The target is a DUF985 domain-containing protein, possibly a single domain of it: MEVCVHQRASTLIEKLNLKPHPEGGHFAEVYRSSSTVQPYDDRSERSAVTTIYFLLLAGELSRWHQVCSDELWHHYEGSPLELQLIDPQTWERKCLLLGPEGSGGEAVRVVPGGCWQAARTTGEYTLVGCTVAPGFEYGDYKLFFEDSDEVEEIRRRFPELTGFL

The starting binder is a nanobody (VHH): QVQLQESGGGLVQAGGSLRLSCTYSGQTSDIFLMGWFRQAPGKERETVATIDADDDSTQYADAVKGRFTISRDNAKDTVYLEMNSLKPEDTAVYYCASLIYKVGKGSRWNWGQGTQVTVSS

The two are predicted to dock like this:
Amino acid sequence: MEVCVHQRASTLIEKLNLKPHPEGGHFAEVYRSSSTVQPYDDRSERSAVTTIYFLLLAGELSRWHQVCSDELWHHYEGSPLELQLIDPQTWERKCLLLGPEGSGGEAVRVVPGGCWQAARTTGEYTLVGCTVAPGFEYGDYKLFFEDSDEVEEIRRRFPELTGFL
Amino acid sequence: QVQLQESGGGLVQAGGSLRLSCTYSGQTSDIFLMGWFRQAPGKERETVATIDADDDSTQYADAVKGRFTISRDNAKDTVYLEMNSLKPEDTAVYYCASLIYKVGKGSRWNWGQGTQVTVSS
């Protein structure tokens, strides 16, 4: 039995040519700068900036992951998005709401590079922009797998957050 | 529903080359990304290389850029990892993985059983 996809979400997938994303949801790369920068860490050169559309539907997750660079989340459309952050240097945890004026959230949220992050929509769908600088490569990205140390730390320290695994 | 089988691992001297192969089968139309990952003893699994199932665009970890090449042969349902200029630091179990999407379930990585690569000095 096929799960019904929200009509607006289906339209967005078609109009924006979105495809499935490794952490969950759907995305399309909007821009990858042809200018390069040398990151301040040990990485080789990266694009100066990349940005994507990212769409999460009810029941989908952006599962726990980290990215080496800073990542900005911009709310575009749909329900507010729940964004969970863990700082693995301090173990400080934050639950942020990304949403339009009047939602109780902010339209722009920043995840500093190296922080652990996960997300889900609070409604039928949420369309966001995700901008990464220095630009995104899969080599900078770590989705936390079942047998990873990060998942063990999440289960131990934040058992209430395992629903994002 | 997607089955992955790696082959081509083994023992090789530093500076040598190996080619890993991964055959995939089953519900392969659900695959939108393929990749090679590795896990050295006492280390976490890390990305080595990925290849996009639609346009064959590739990305590589910094440690392997210029030495490793990922490629696909759709006629054989096979993904390859050509590994050149091997170093002892490349010693690991190498896993083939496919990223699949199912409506209502989201995206999931599907893993092979792994093939050992050992690079001796």

The site on the target includes strand residues from Lys19 to His26, the intervening Pro22, loop residues Val5, Glu60, Arg63 and Phe145, and helical Tyr138. The nanobody meets it with its binding loops, CDR1, CDR2 and CDR3, and part of its framework. Numbering is sequential along each chain, not by an antibody scheme.

All structures and outcomes here are computed, and none comes from an assay. Each mutant is made from, and compared with, the best design so far, called the template.

What does p.Val103Leu do in CDR3?

Result: The mutant is about level with the template in silico. Valine only grazes the target's Val5, whereas the longer leucine rests against it. The binder's Leu33 meanwhile loses contact with the target's Tyr138. The closer fit brings no net benefit, and Val103 stays.

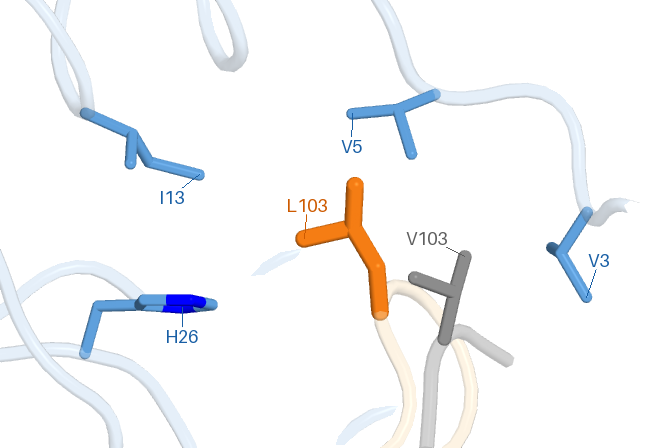
The p.Val103Leu edit near Val5 and His26, with the old side chain gray, the new one orange and target residues blue. In every panel, a dashed line is a polar contact in that particular model; the text goes by what most predictions agree on, which may be fewer bonds.

How does p.Trp109Ile, also in CDR3, fare?

Result: It outperforms the template in silico and is carried forward. Both side chains lie against the target's Phe145. Elsewhere, the binder's Phe32 gains contact with the target's Pro22 and its Tyr101 with Glu60, while some contacts with Tyr138 are lost. The smaller hydrophobic side chain may let the loops settle closer.

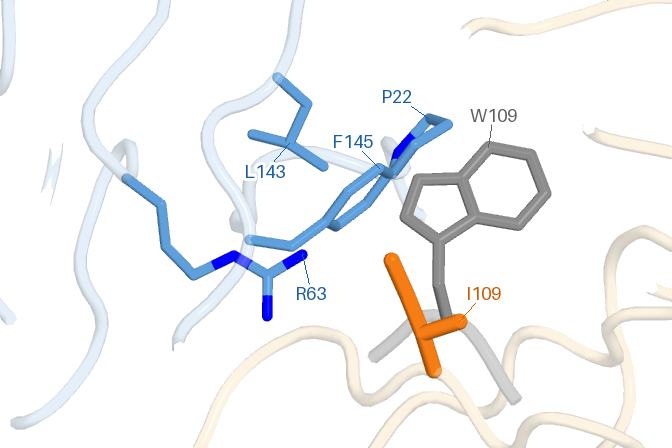
The p.Trp109Ile edit beside the target's Arg63 and Phe145.

What follows from removing a CDR3 charge with p.Lys105Ala?

Result: The prediction is essentially unchanged. Lysine only brushes the target's Gly59 and Glu60, and alanine makes no lasting contact. The lysine forms no salt bridge with that glutamate, so its charge probably contributes little. The template keeps Lys105.

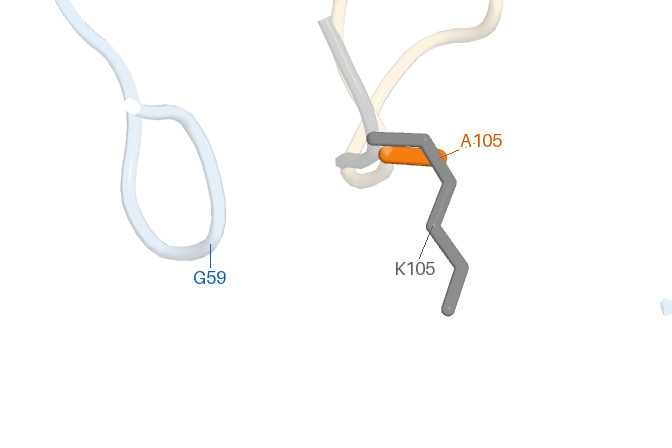
The p.Lys105Ala edit near the target's Gly59.

What about a polar residue in CDR3, p.Val103Thr?

Result: Mutant and template are roughly tied in silico. In this template valine sits against the target's Val5, and the similarly shaped threonine does too. With leucine also tolerated, the position seems undemanding, and valine remains.

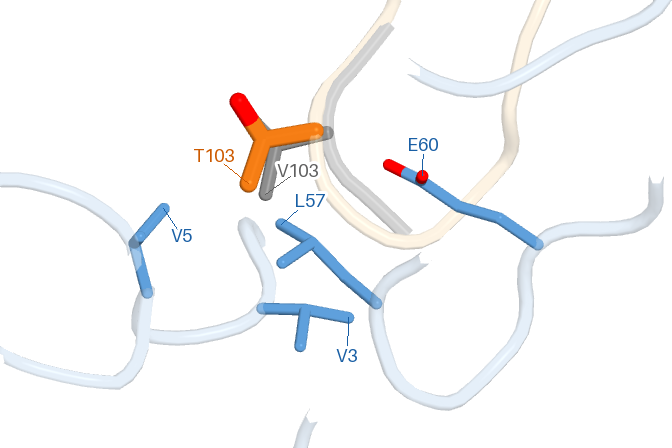
The p.Val103Thr edit with the target's Val3, Val5, Leu57 and Glu60.

How does p.Phe32His in CDR1 compare?

Result: It draws about even in the prediction. Phenylalanine covers the target's Pro20, His21 and Pro22, while histidine keeps only Pro20. The binder's Tyr101 loses its hold on the target's Glu60, but contacts with Tyr138 return, perhaps in compensation. Phe32 is retained.

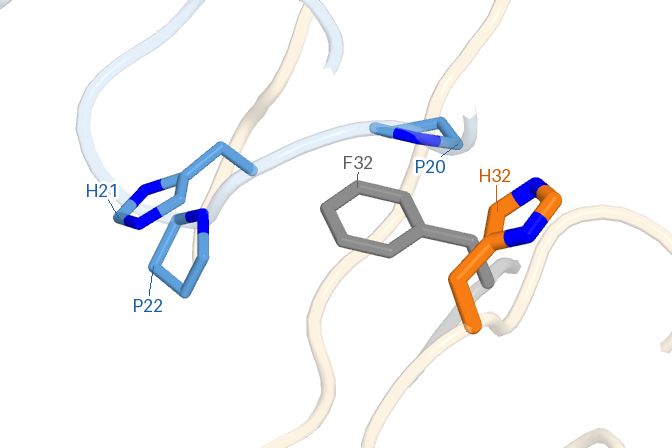
The p.Phe32His edit at the target's Pro20, His21 and Pro22.

What happens when p.Leu99Val shortens a CDR3 side chain?

Result: There is no clear change in silico. Valine, like leucine, touches the target's Pro22, and the binder's Leu33 now reaches that proline too. A smaller hydrophobic group appears sufficient to hold the contact, but it is not adopted.

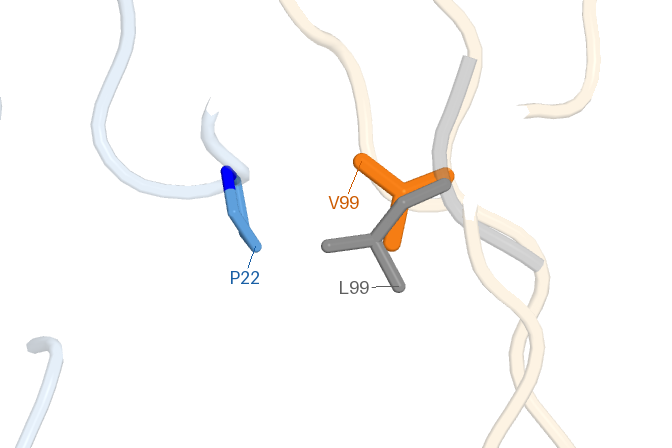
The p.Leu99Val edit next to the target's Pro22.

What is the effect of p.Phe32Ala in CDR1?

Result: This mutant comes out far behind in the prediction and is discarded. No reliable bound arrangement emerges, so there are no new contacts to inspect. A methyl group presumably cannot replace the ring spanning the target's Pro20 to Pro22.

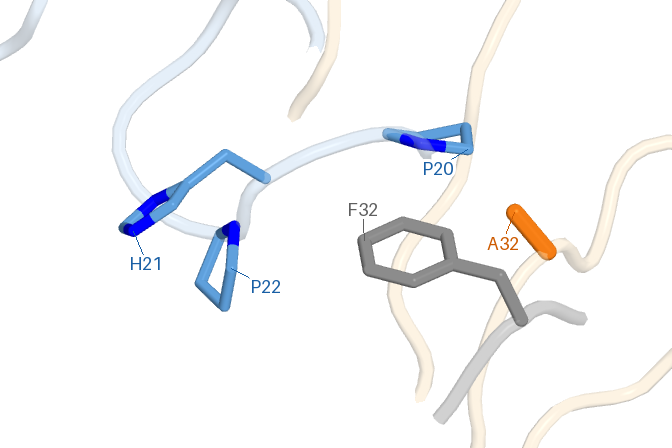
The p.Phe32Ala edit with the target's Pro20 to Pro22.

And p.Phe32Leu at the same position?

Result: It underperforms heavily in silico, and the complex cannot be modelled with confidence. Leucine is hydrophobic but lacks a flat face to lay on the target's prolines. Since histidine is tolerated, ring shape seems to matter more than hydrophobicity. Phe32 stays.

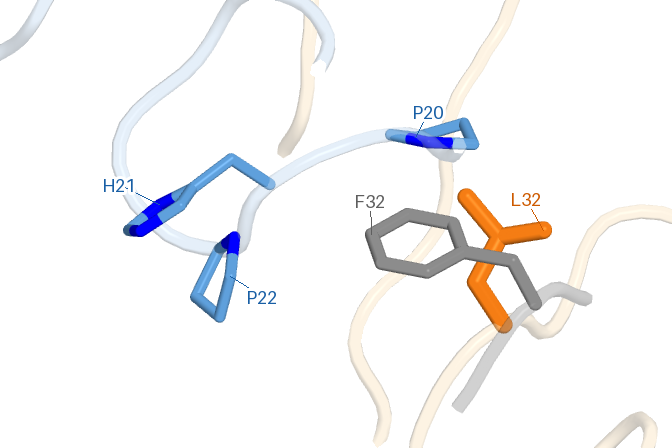
The p.Phe32Leu edit beside the target's Pro20, His21 and Pro22.

What does adding a methyl group to CDR3 with p.Gly106Ala do?

Result: The mutant comes out behind in the prediction, so glycine stays. Glycine skims the target's Glu60, and alanine instead skims Gly59 and Arg63. The binder's neighbouring Ser107 loses its hydrogen bond to the target's His21 backbone, although new bonds form to Glu60 and Arg63. The loop may need glycine's flexibility to sit well.

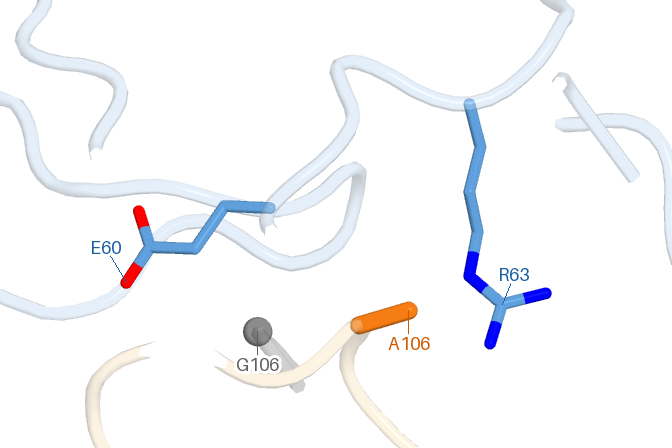
The p.Gly106Ala edit near the target's Glu60 and Arg63.

How does the neighbouring edit p.Ser107Thr perform?

Result: It comes out ahead in the prediction and becomes the template. Threonine keeps serine's hydrogen bond to the target's His21 backbone and its contact with Pro22, while its own backbone now bonds to the target's Arg63. The branched side chain may steady the loop while preserving the hydroxyl.

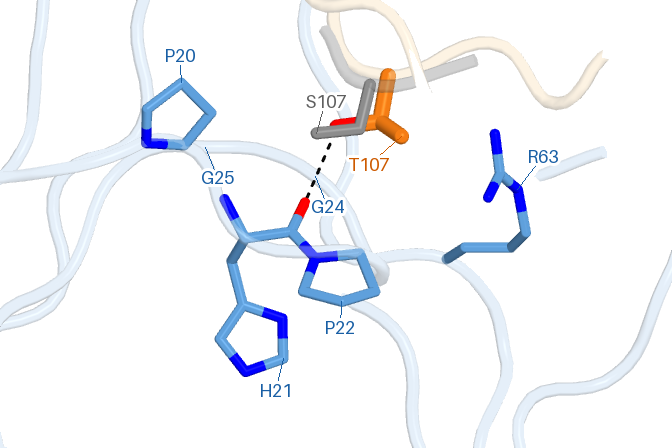
The p.Ser107Thr edit among the target's His21, Pro22 and Arg63.

Back in CDR1, what comes of p.Phe32Asn?

Result: The mutant falls far behind in the prediction, with no dependable placement on the target, and is dropped. Asparagine shares some of histidine's polar character but has no ring to cover the target's Pro20 to Pro22, which again suggests a need for aromatic shape.

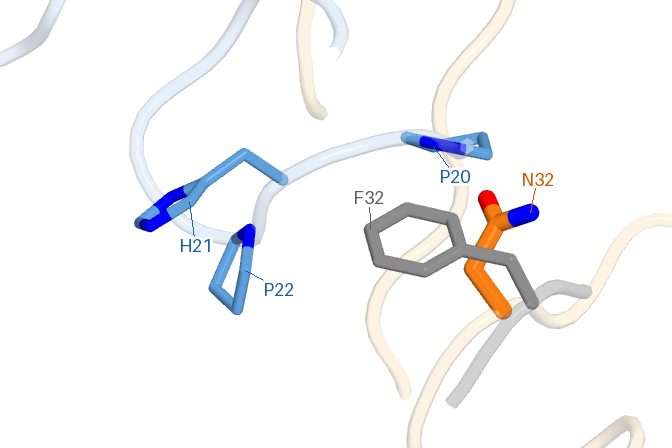
The p.Phe32Asn edit at the target's Pro20 to Pro22.

How does p.Phe32Leu behave now that the template carries Thr107?

Result: Once more it underperforms by a wide margin in silico. Phenylalanine's contacts with the target's Pro20 to Pro22 give way to an uncertain complex. The altered CDR3 apparently cannot make up for the missing ring, and Phe32 remains.

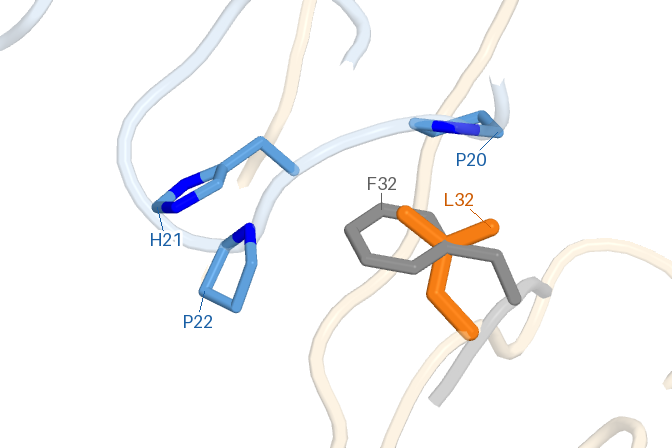
The p.Phe32Leu edit, on the Thr107 template, with the target's Pro20 to Pro22.

What does p.Gln59Trp bring to CDR2?

Result: The two designs finish about level in silico. Glutamine and tryptophan both lean on the target's Tyr138. Aromatic rings can stack, but here the larger side chain finds no additional partner, and the template keeps Gln59.

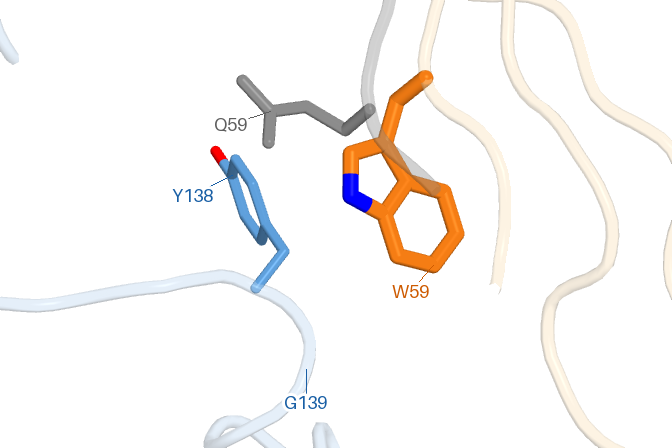
The p.Gln59Trp edit beside the target's Tyr138 and Gly139.

What happens when p.Tyr101Phe removes a hydroxyl from CDR3?

Result: The mutant underperforms severely in silico and is not kept. The ring still lies against the target's Pro20, His26 and Glu60, but the hydrogen bond to Glu60 is gone. That bond is the likeliest explanation, though salt bridges also shift: the binder's Asp55 loses one with the target's Lys19, and its Lys65 gains one with Glu137.

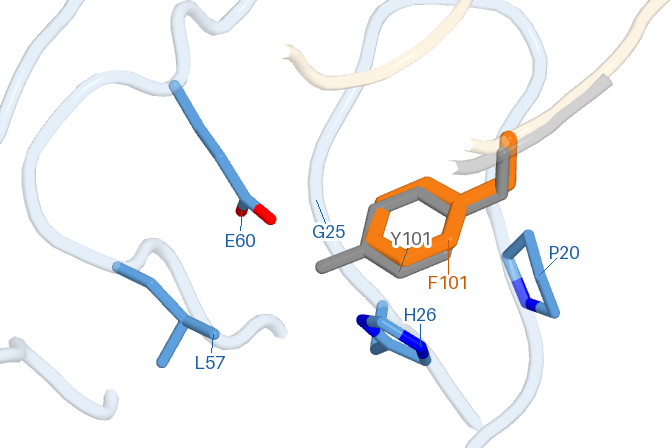
The p.Tyr101Phe edit among the target's Pro20, His26 and Glu60.

How does an aromatic side chain in CDR3, p.Leu99Phe, compare?

Result: It outperforms the template in silico and replaces it. Phenylalanine takes over leucine's contact with the target's Pro22, and the binder's Leu33 joins in. Leu33 does the same in the valine mutant without benefit, so the gain more likely comes from an aromatic face meeting the proline ring.

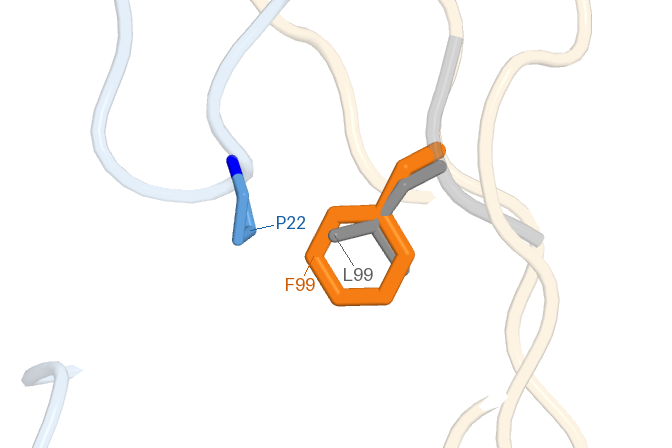
The p.Leu99Phe edit against the target's Pro22.

What does restoring serine with p.Thr107Ser do?

Result: This mutant comes out behind in the prediction, and Thr107 stays. Serine keeps the same contacts with the target's His21, Pro22 and Arg63, so these do not explain the difference. Threonine's advantage may lie in its methyl group and restricted motion rather than in the Arg63 bond.

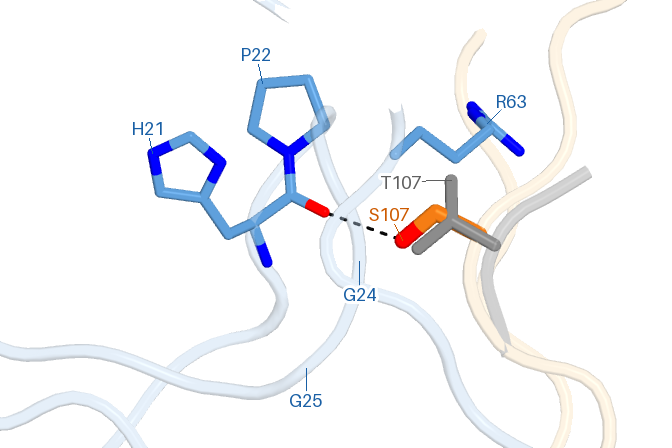
The p.Thr107Ser edit near the target's His21, Pro22 and Arg63.

What is the effect of a positive charge in CDR3, p.Tyr101Arg?

Result: It lands far behind in the prediction, without a trustworthy bound model, and is set aside. Arginine could in principle pair with the target's Glu60, but it lacks tyrosine's ring against Pro20 and His26. Taken with the phenylalanine mutant, this suggests that both ring and hydroxyl are needed.

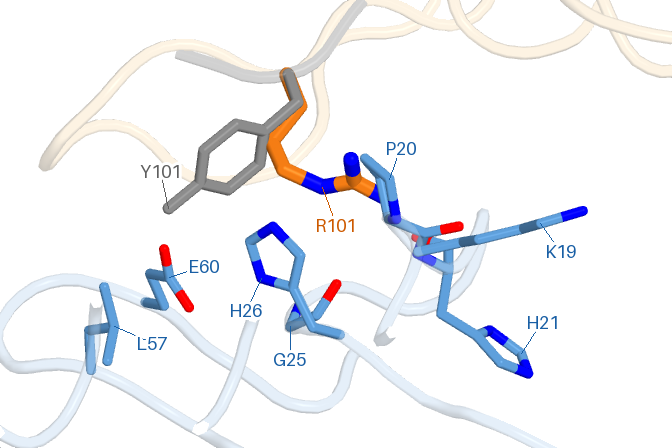
The p.Tyr101Arg mutant laid onto the earlier design's pose, with the target's Pro20, His26 and Glu60.

The best design overall carries p.Leu99Phe/p.Ser107Thr/p.Trp109Ile. It far outperforms the starting nanobody in silico, although its predicted interface is only moderately confident.

Its sequence is: QVQLQESGGGLVQAGGSLRLSCTYSGQTSDIFLMGWFRQAPGKERETVATIDADDDSTQYADAVKGRFTISRDNAKDTVYLEMNSLKPEDTAVYYCASFIYKVGKGTRINWGQGTQVTVSS

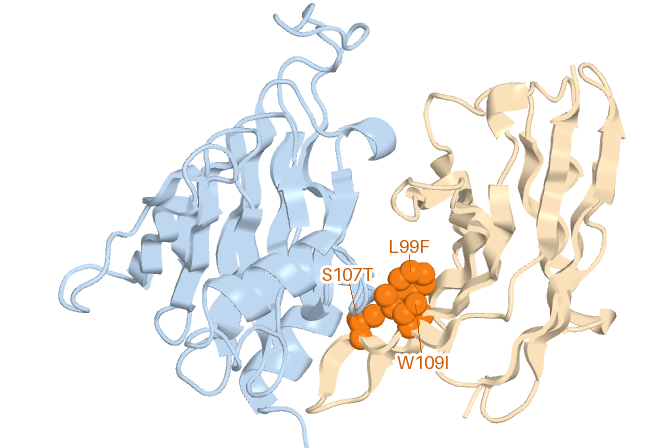
The final complex, with the target pale blue, the binder pale orange and side chains that differ from the start as orange spheres.

For this target, the predictions favor aromatic rings around its Pro20 to Pro22 stretch: phenylalanine at binder positions 32 and 99, with histidine tolerated at 32. They favor tyrosine at 101, lying on the target's Pro20 and His26 and hydrogen bonding to Glu60. Further along CDR3, they prefer glycine at 106, threonine at 107 against the target's His21 backbone, and isoleucine over tryptophan at 109 beside Arg63 and Phe145. The binder's framework residues Phe37 and Trp111 also contact Phe145 but are untested.

Binder positions 59, 103 and 105 accept the edits tried with little predicted change. The edits to avoid, on these predictions, are losing the ring at 32, losing the ring or hydroxyl at 101, adding a side chain at 106 and returning to serine at 107.